# Substitutions in a minibinder against a Paracoccaceae sulfurtransferase

The target, a sulfurtransferase from a Paracoccaceae bacterium, possibly one domain of it: MKDQETQNGIDEIDPDRVYETLVSCKNSFLVDVRSYAEWNFVGVPYSLDMHNEVIFCEWASFPEMKKNPEFLENVLRKVSLHKAKNIFFLCRSGARSLQAALEVKNLIQHSHEEFDDICCVNVRYGFEGDLSDSFKRGTLNGWKYSNLPWKQL

The starting 69-residue minibinder: MKIDIEGLRKLSLKEQIDFGLFALDYATGGDFDKYAELRKRADDILNNSDDPAEQERAIDELIEKLESL

Predicted structure:
Amino acid sequence: MKDQETQNGIDEIDPDRVYETLVSCKNSFLVDVRSYAEWNFVGVPYSLDMHNEVIFCEWASFPEMKKNPEFLENVLRKVSLHKAKNIFFLCRSGARSLQAALEVKNLIQHSHEEFDDICCVNVRYGFEGDLSDSFKRGTLNGWKYSNLPWKQL
Amino acid sequence: MKIDIEGLRKLSLKEQIDFGLFALDYATGGDFDKYAELRKRADDILNNSDDPAEQERAIDELIEKLESL
């Protein structure tokens, strides 16, 4: 869809800059919106140096690949809005997390407008990044490529 | 693999491609040599195309492959 609004008002920030903010700013939260299958199959972001633990809220189910109708409620239950200045959304490559960031931003603007200064931000390239010419992920961009902390479950 | 087409259509076209690529990784046990050209074609469209027709073709190809596995 083409419109006059740029990226729906959601900034995209590279993983290493996101991580720097998560470490330096206590009011920054990371929401991983991948499916449970992805967390177990690929691994998850993880760091003892971040102020807040990674929040895990599925945007879409696997293997059904179906939008999770409880996504927004789950985010609001886990993110303390009055403690938040930045909410970063992470998925595999950035596609789902862009939509997730937009939905949360819209919810805040319409139903929690006292917090409308919270920045909802997409983590560019996501956790795994782009597929290389050698058919591998994690070798061009993304959280893993940036040597940011993560673990297998 | 069984795909819920009605549910999938509620996602944007790029989300469908991206999630479909993960589904293919999962279905092949991470053996990325399998269907490598399909993977690369779909990933290139995901990253470089805003043409809905190209995006829909990639999605259809991914779904057809996934349902065959």

The target's site combines helical residues, including E38, F41, R96 and Q99, with loops carrying W59 to K67, R92 and S93, and E128 to R137. The binder's second helix lies across the middle, flanked by its first and third.

All structures and binding outcomes here come from computation, not measurement. Each design alters the template, the best binder sequence so far, which stays in place until a design surpasses it.

## F22M

What happens when methionine replaces phenylalanine in the binder's second helix?

Result: The design is a far poorer predicted binder, with no reliable placement on the target. In the template, F22 nestles among the target's A37, E38, F41, F62 and R92. A flexible chain probably cannot fill that space as a flat ring does.

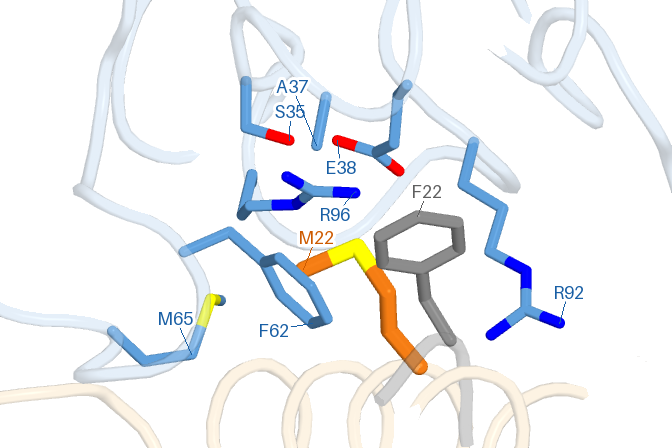
F22M near the target's A37, E38, F62 and R92, with the old side chain gray, the new one orange and target residues blue. Here and below, any dashes link polar atoms that lie close in one sampled model; the text goes by what most predictions agree on, which may be fewer bonds.

## D18L

How does leucine fare in place of this second-helix aspartate?

Result: It makes a far poorer predicted binder, whose position is uncertain. D18 forms salt bridges with the target's R92 and R96 and a hydrogen bond with S93. A hydrocarbon side chain can supply neither kind of interaction.

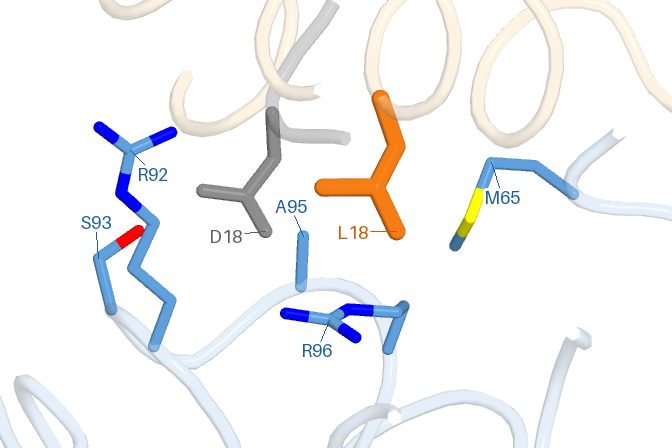
D18L beside the target's R92, S93 and R96.

## G7I

What does a branched side chain do in the first helix?

Result: This is a poorer predicted binder. Glycine only grazes the target's M65 and K66, while isoleucine rests against K66. The added contact does not explain the decline, though the bulk may be awkward here.

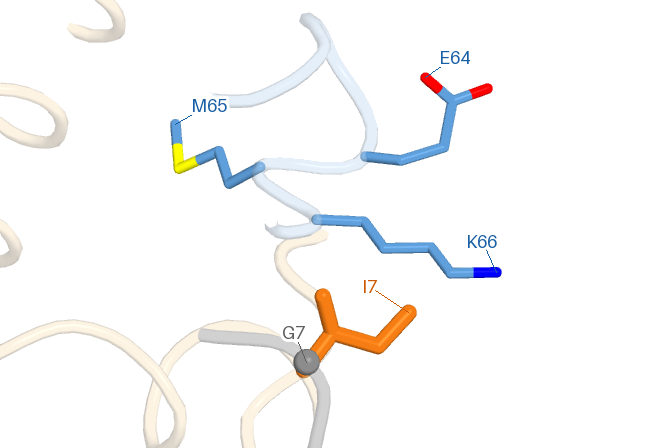
G7I with the target's E64, M65 and K66.

## D18N

What follows from turning this second-helix aspartate into its amide?

Result: A far poorer predicted binder emerges, without a dependable binding arrangement. Asparagine keeps the size and can still form hydrogen bonds, so the negative charge facing the target's R92 and R96 appears to be what matters.

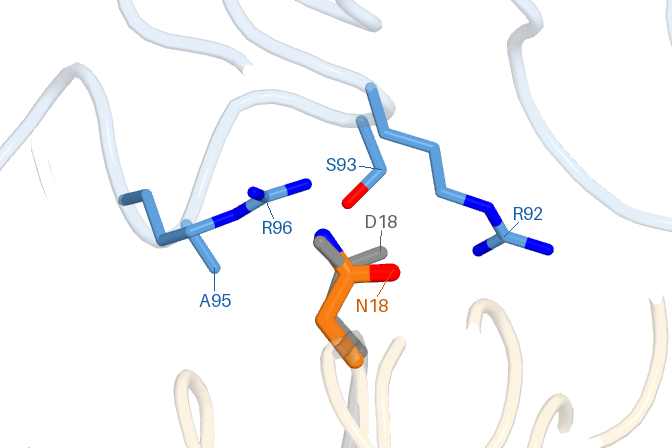
D18N, laid onto the template's pose, near the target's R92, S93 and R96.

## F19Q

How does glutamine compare with this second-helix phenylalanine?

Result: The design is about as good a predicted binder as the template. F19 touches the target's S35, A60, S61, F62, M65 and R96; glutamine retains only M65 and R96. The ring's broad contact seems dispensable.

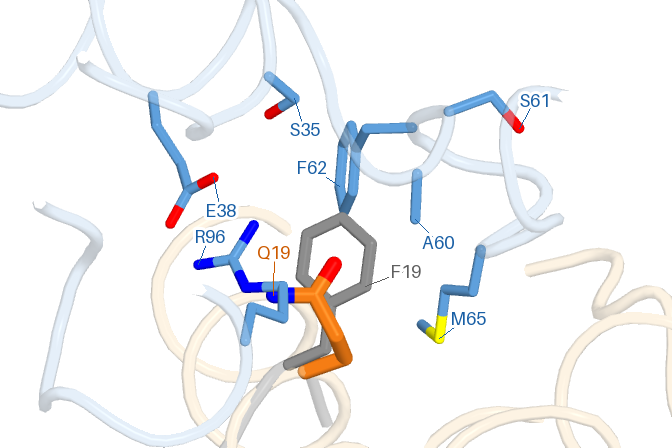
F19Q among the target's A60, F62, M65 and R96.

## A23F and R39L

What comes of pairing a second-helix phenylalanine with a third-helix leucine?

Result: The pair gives a far poorer predicted binder that cannot be placed with any certainty. In the template, A23 brushes the target's F62 and M65, and R39 brushes L131. The new ring may crowd the interface, but neither substitution is tested alone.

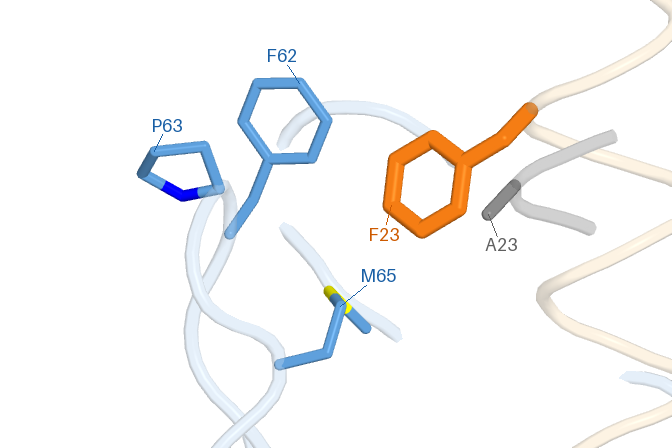
A23F near the target's F62, P63 and M65.

## F19H

How does histidine perform at this second-helix position?

Result: It yields a poorer predicted binder. Histidine keeps contact with the target's M65 and hydrogen-bonds to R96, while the binder's D4 gains contact with E64. Phenylalanine's other contacts disappear, but glutamine sheds them harmlessly, so the contacts leave this decline unexplained.

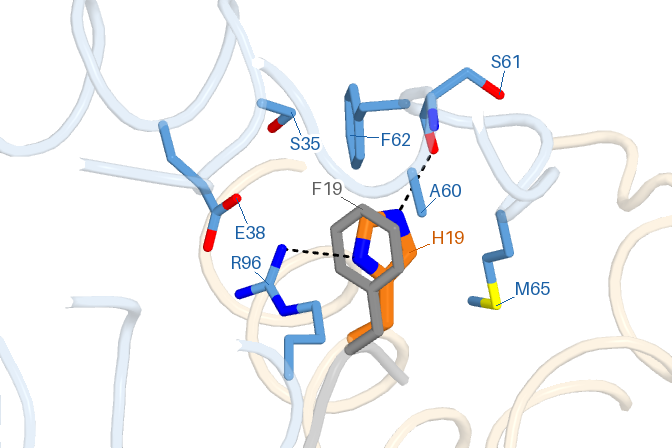
F19H with the target's F62, M65 and R96.

## F32P and D43T

What do a loop proline and a third-helix threonine do together?

Result: They make a poorer predicted binder. Proline, like F32, hardly reaches the target. Threonine still touches the target's L131 but loses aspartate's hydrogen bond to that backbone and its salt bridge with R137.

Elsewhere, the binder's D18 loses its bridge to R96 and K40 its bond to L131, despite new contacts near the binder's N-terminus. These polar losses may outweigh the gains, though the blame cannot be assigned to either substitution.

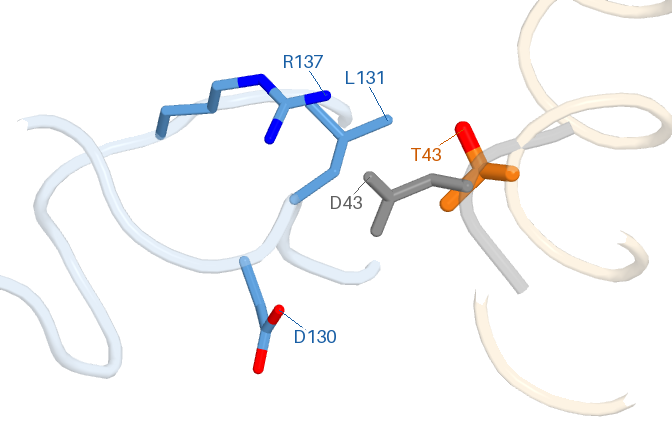
D43T beside the target's D130, L131 and R137.

## Y26R

What is the effect of arginine at this second-helix tyrosine?

Result: The outcome is a far poorer predicted binder with no settled position. Y26 lies against the target's F41 and F62, an aromatic patch that presumably suits a ring better than a flexible, charged chain.

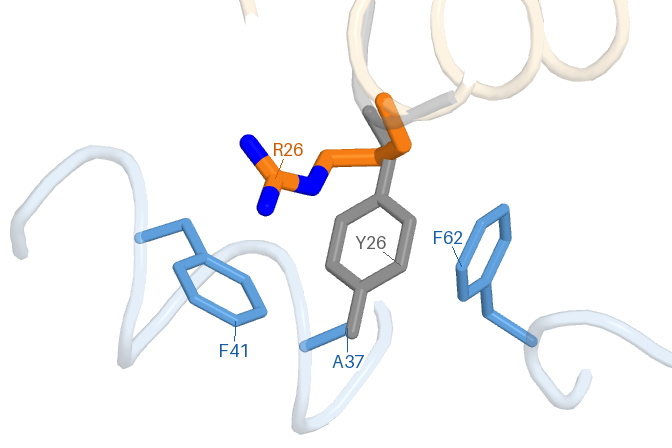
Y26R near the target's A37, F41 and F62.

## D18S and F22V

How does the second helix respond to two smaller side chains?

Result: This design is a far poorer predicted binder, and its placement is unresolved. Serine removes the charge facing the target's R92 and R96, while valine removes the ring beside F41 and F62. Either loss could suffice, judging from the single substitutions at these positions.

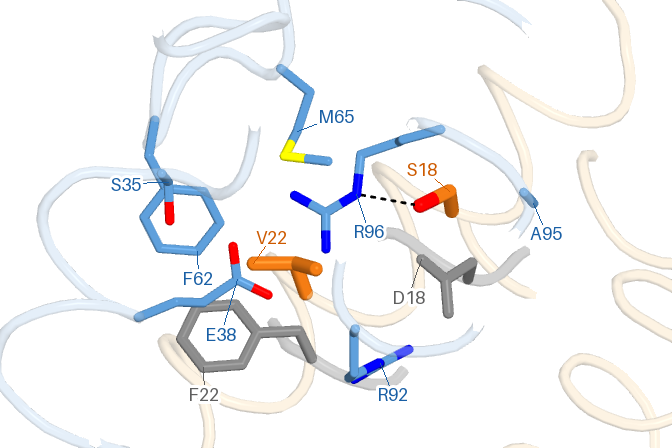
F22V and D18S with the target's E38, F62, R92 and R96.

## F19W

What does a larger ring do at this second-helix position?

Result: Tryptophan gives neither a better nor a poorer predicted binder. Of phenylalanine's partners, it retains only the target's F62 and M65. The binder's L11 also gains contact with M65 as I3 loses it, suggesting the bulk is accommodated without benefit.

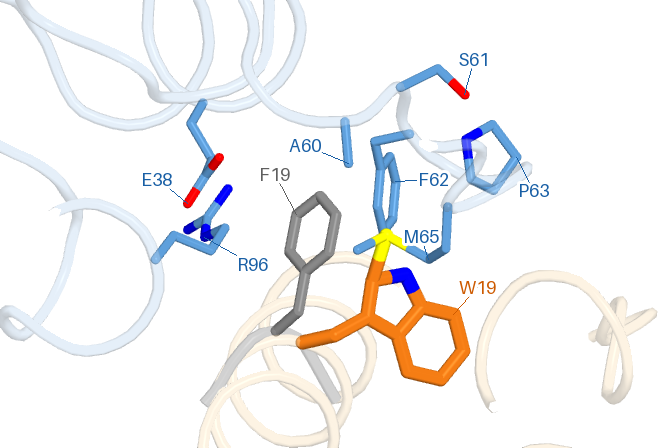
F19W among the target's A60, F62, M65 and R96.

## F22Y

What happens when this second-helix ring gains a hydroxyl?

Result: A far poorer predicted binder results, with no trustworthy fit to the target. The hydroxyl may lack room or a partner near the target's A37, E38 and F41. Together with F22M, this suggests a space closely matched to phenylalanine.

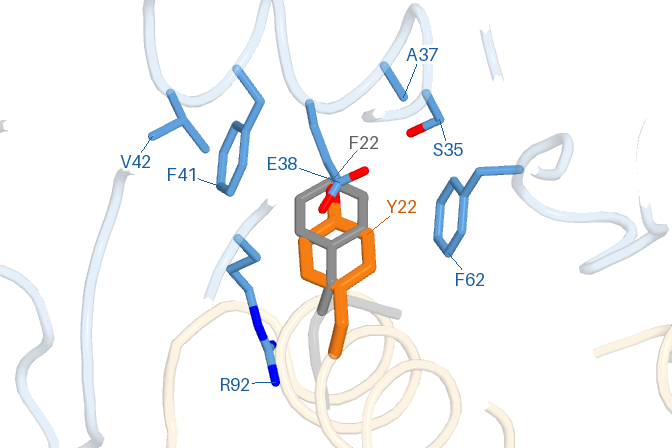
F22Y with the target's A37, E38, F41 and F62.

## F19M

How does methionine fare at this second-helix position?

Result: It makes a better predicted binder and becomes the template. Methionine keeps phenylalanine's contacts with the target's A60, M65 and R96, and the binder's L11 now reaches A60. A flexible, nonpolar chain may settle here more comfortably than the rings or polar glutamine.

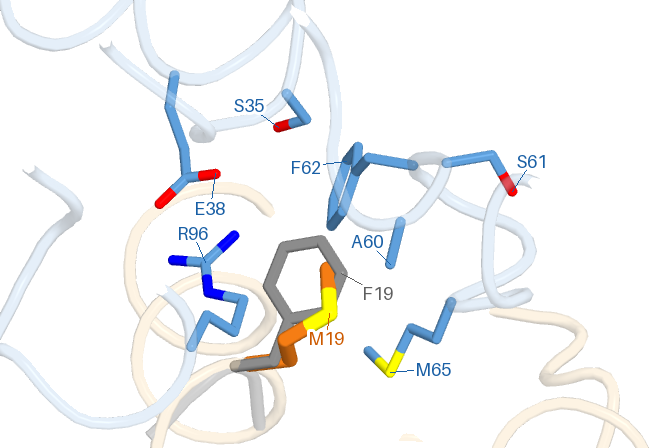
F19M among the target's A60, M65 and R96.

## D25E

What follows from lengthening this second-helix acid?

Result: The design is a better predicted binder, so E25 joins M19 in the template. Aspartate forms a salt bridge with the target's R92; glutamate instead lies against R137 and pairs with it. Both sit near the like-charged E128.

The binder's F32 gains contact with K136, and its R39 with L131, although R39 also nears the positive R137. The longer reach plausibly secures this flank while D18 still engages R92.

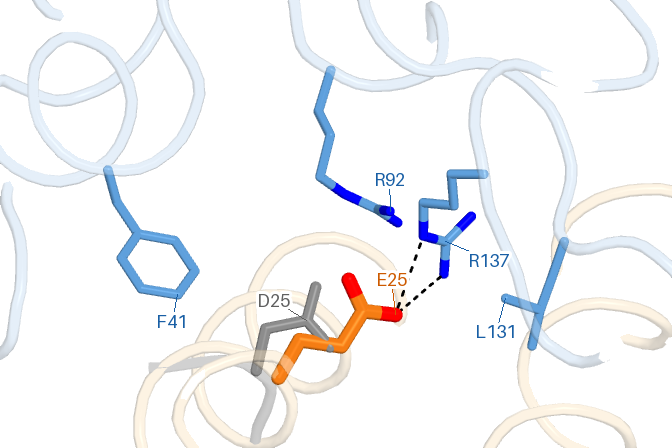
D25E between the target's R92 and R137.

## L21I

What does moving a side-chain branch do in the second helix?

Result: Isoleucine gives a poorer predicted binder. Leucine skims the target's R92 and R137, whereas isoleucine presses against R92, and the new contacts of the binder's F32 and R39 vanish. Branching next to the backbone may suit this helix less well.

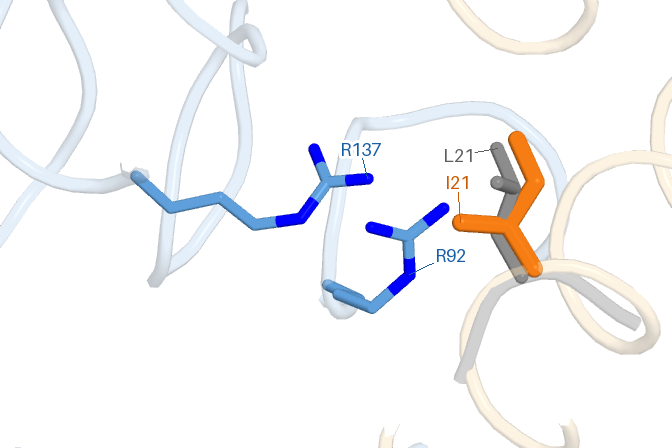
L21I beside the target's R92 and R137.

## F32L

How does leucine compare with phenylalanine in this binder loop?

Result: It is an equally good predicted binder, or nearly so, and is not adopted. Leucine keeps contact with the target's K136 and adds F135, while the binder's R39 leaves L131 and R137. A ring seems unnecessary here.

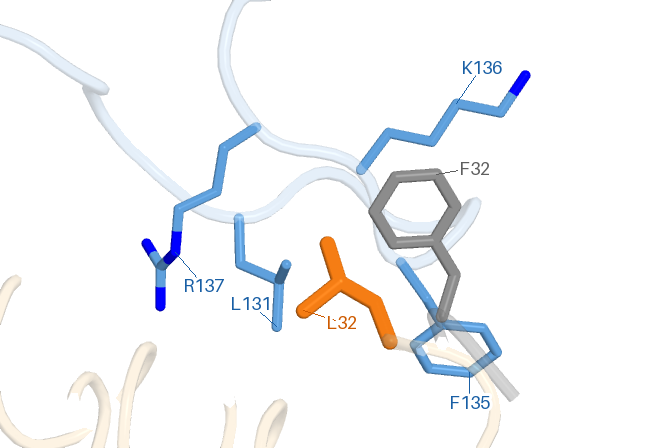
F32L near the target's F135 and K136.

## K40Q

What happens when glutamine replaces this third-helix lysine?

Result: The design is a poorer predicted binder. K40 hydrogen-bonds to the target's L131 backbone, touches F135 and forms a salt bridge with D133. Glutamine keeps F135 and bonds to the S132 backbone instead, and the binder's R39 again leaves L131. The missing charge pair is a likely cause.

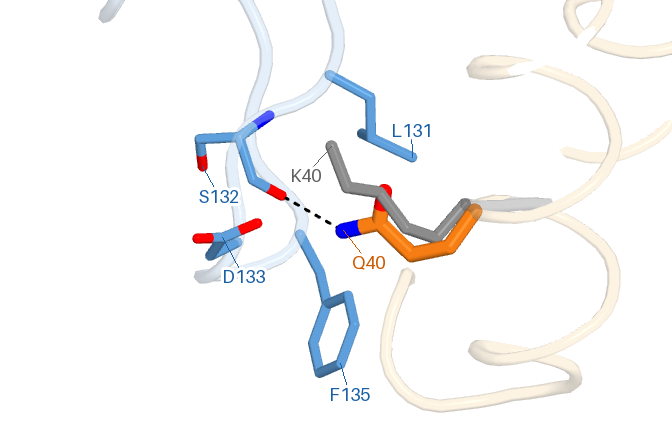
K40Q with the target's L131, S132, D133 and F135.

## L11F

What does phenylalanine do in the loop before the second helix?

Result: It produces a better predicted binder and is carried forward. Besides leucine's contact with the target's K67, the ring spreads across W59, A60, M65 and K66. That coverage apparently outweighs the contacts lost between the binder's M19 and A60, and between its F32 and K136.

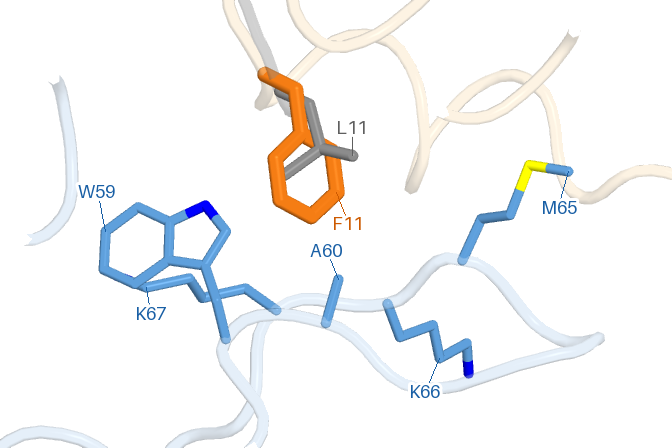
L11F against the target's W59, A60, M65, K66 and K67.

## G7A and S12T

What comes of adding a methyl group to both the first helix and the following loop?

Result: Together they make a better predicted binder, and both are kept. Alanine lightly touches the target's M65 and K66, where glycine only skims M65. Threonine rests on Q99, which serine scarcely reaches. Alanine may steady the helix without isoleucine's bulk, and threonine may improve the fit, but their contributions cannot be separated.

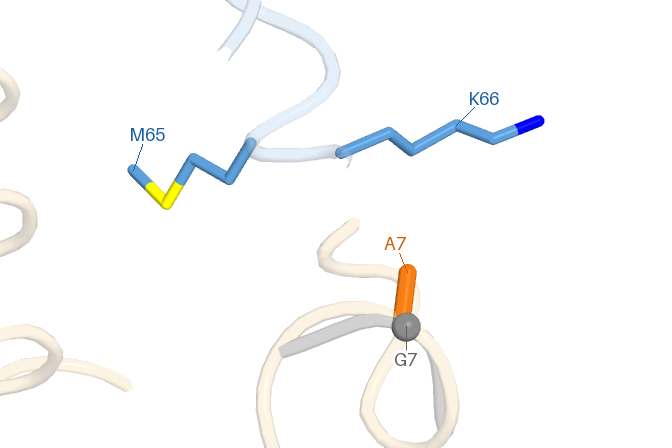
G7A beside the target's M65 and K66.

## The final design

The best design overall carries G7A, L11F, S12T, F19M and D25E: MKIDIEALRKFTLKEQIDMGLFALEYATGGDFDKYAELRKRADDILNNSDDPAEQERAIDELIEKLESL

It is a far better predicted binder than the starting design, and its interface is modelled with confidence.

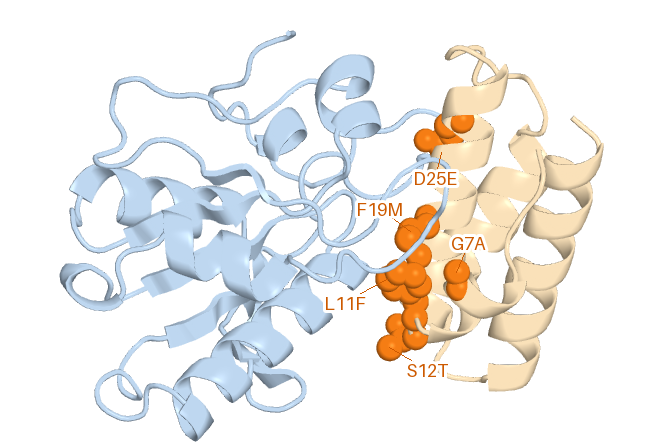
The whole final complex, with the target pale blue, the binder pale orange and side chains that differ from the start as orange spheres.

## What this target wants

The predictions favor a second helix anchored by D18, F22 and Y26. Position 18 needs a negative charge for the target's R92 and R96, while phenylalanine at 22 and tyrosine at 26 cover the target's F41 and F62.

On one flank, they favor phenylalanine at binder position 11 and flexible, nonpolar methionine at 19, both meeting the target's M65. Alanine at 7 and threonine at 12 are supported as a pair. On the other flank, they favor the binder's E25 reaching the target's R137 and its K40 pairing with D133. Keeping the binder's D43 also looks prudent, on less direct evidence.

The predictions argue against neutralizing binder positions 18 or 40, altering the ring at 22, or placing arginine at 26, histidine at 19, or isoleucine at 7 or 21. The combinations A23F with R39L and F32P with D43T are also best avoided. More contact is not always favored: position 19 improves with a side chain that touches less of the target.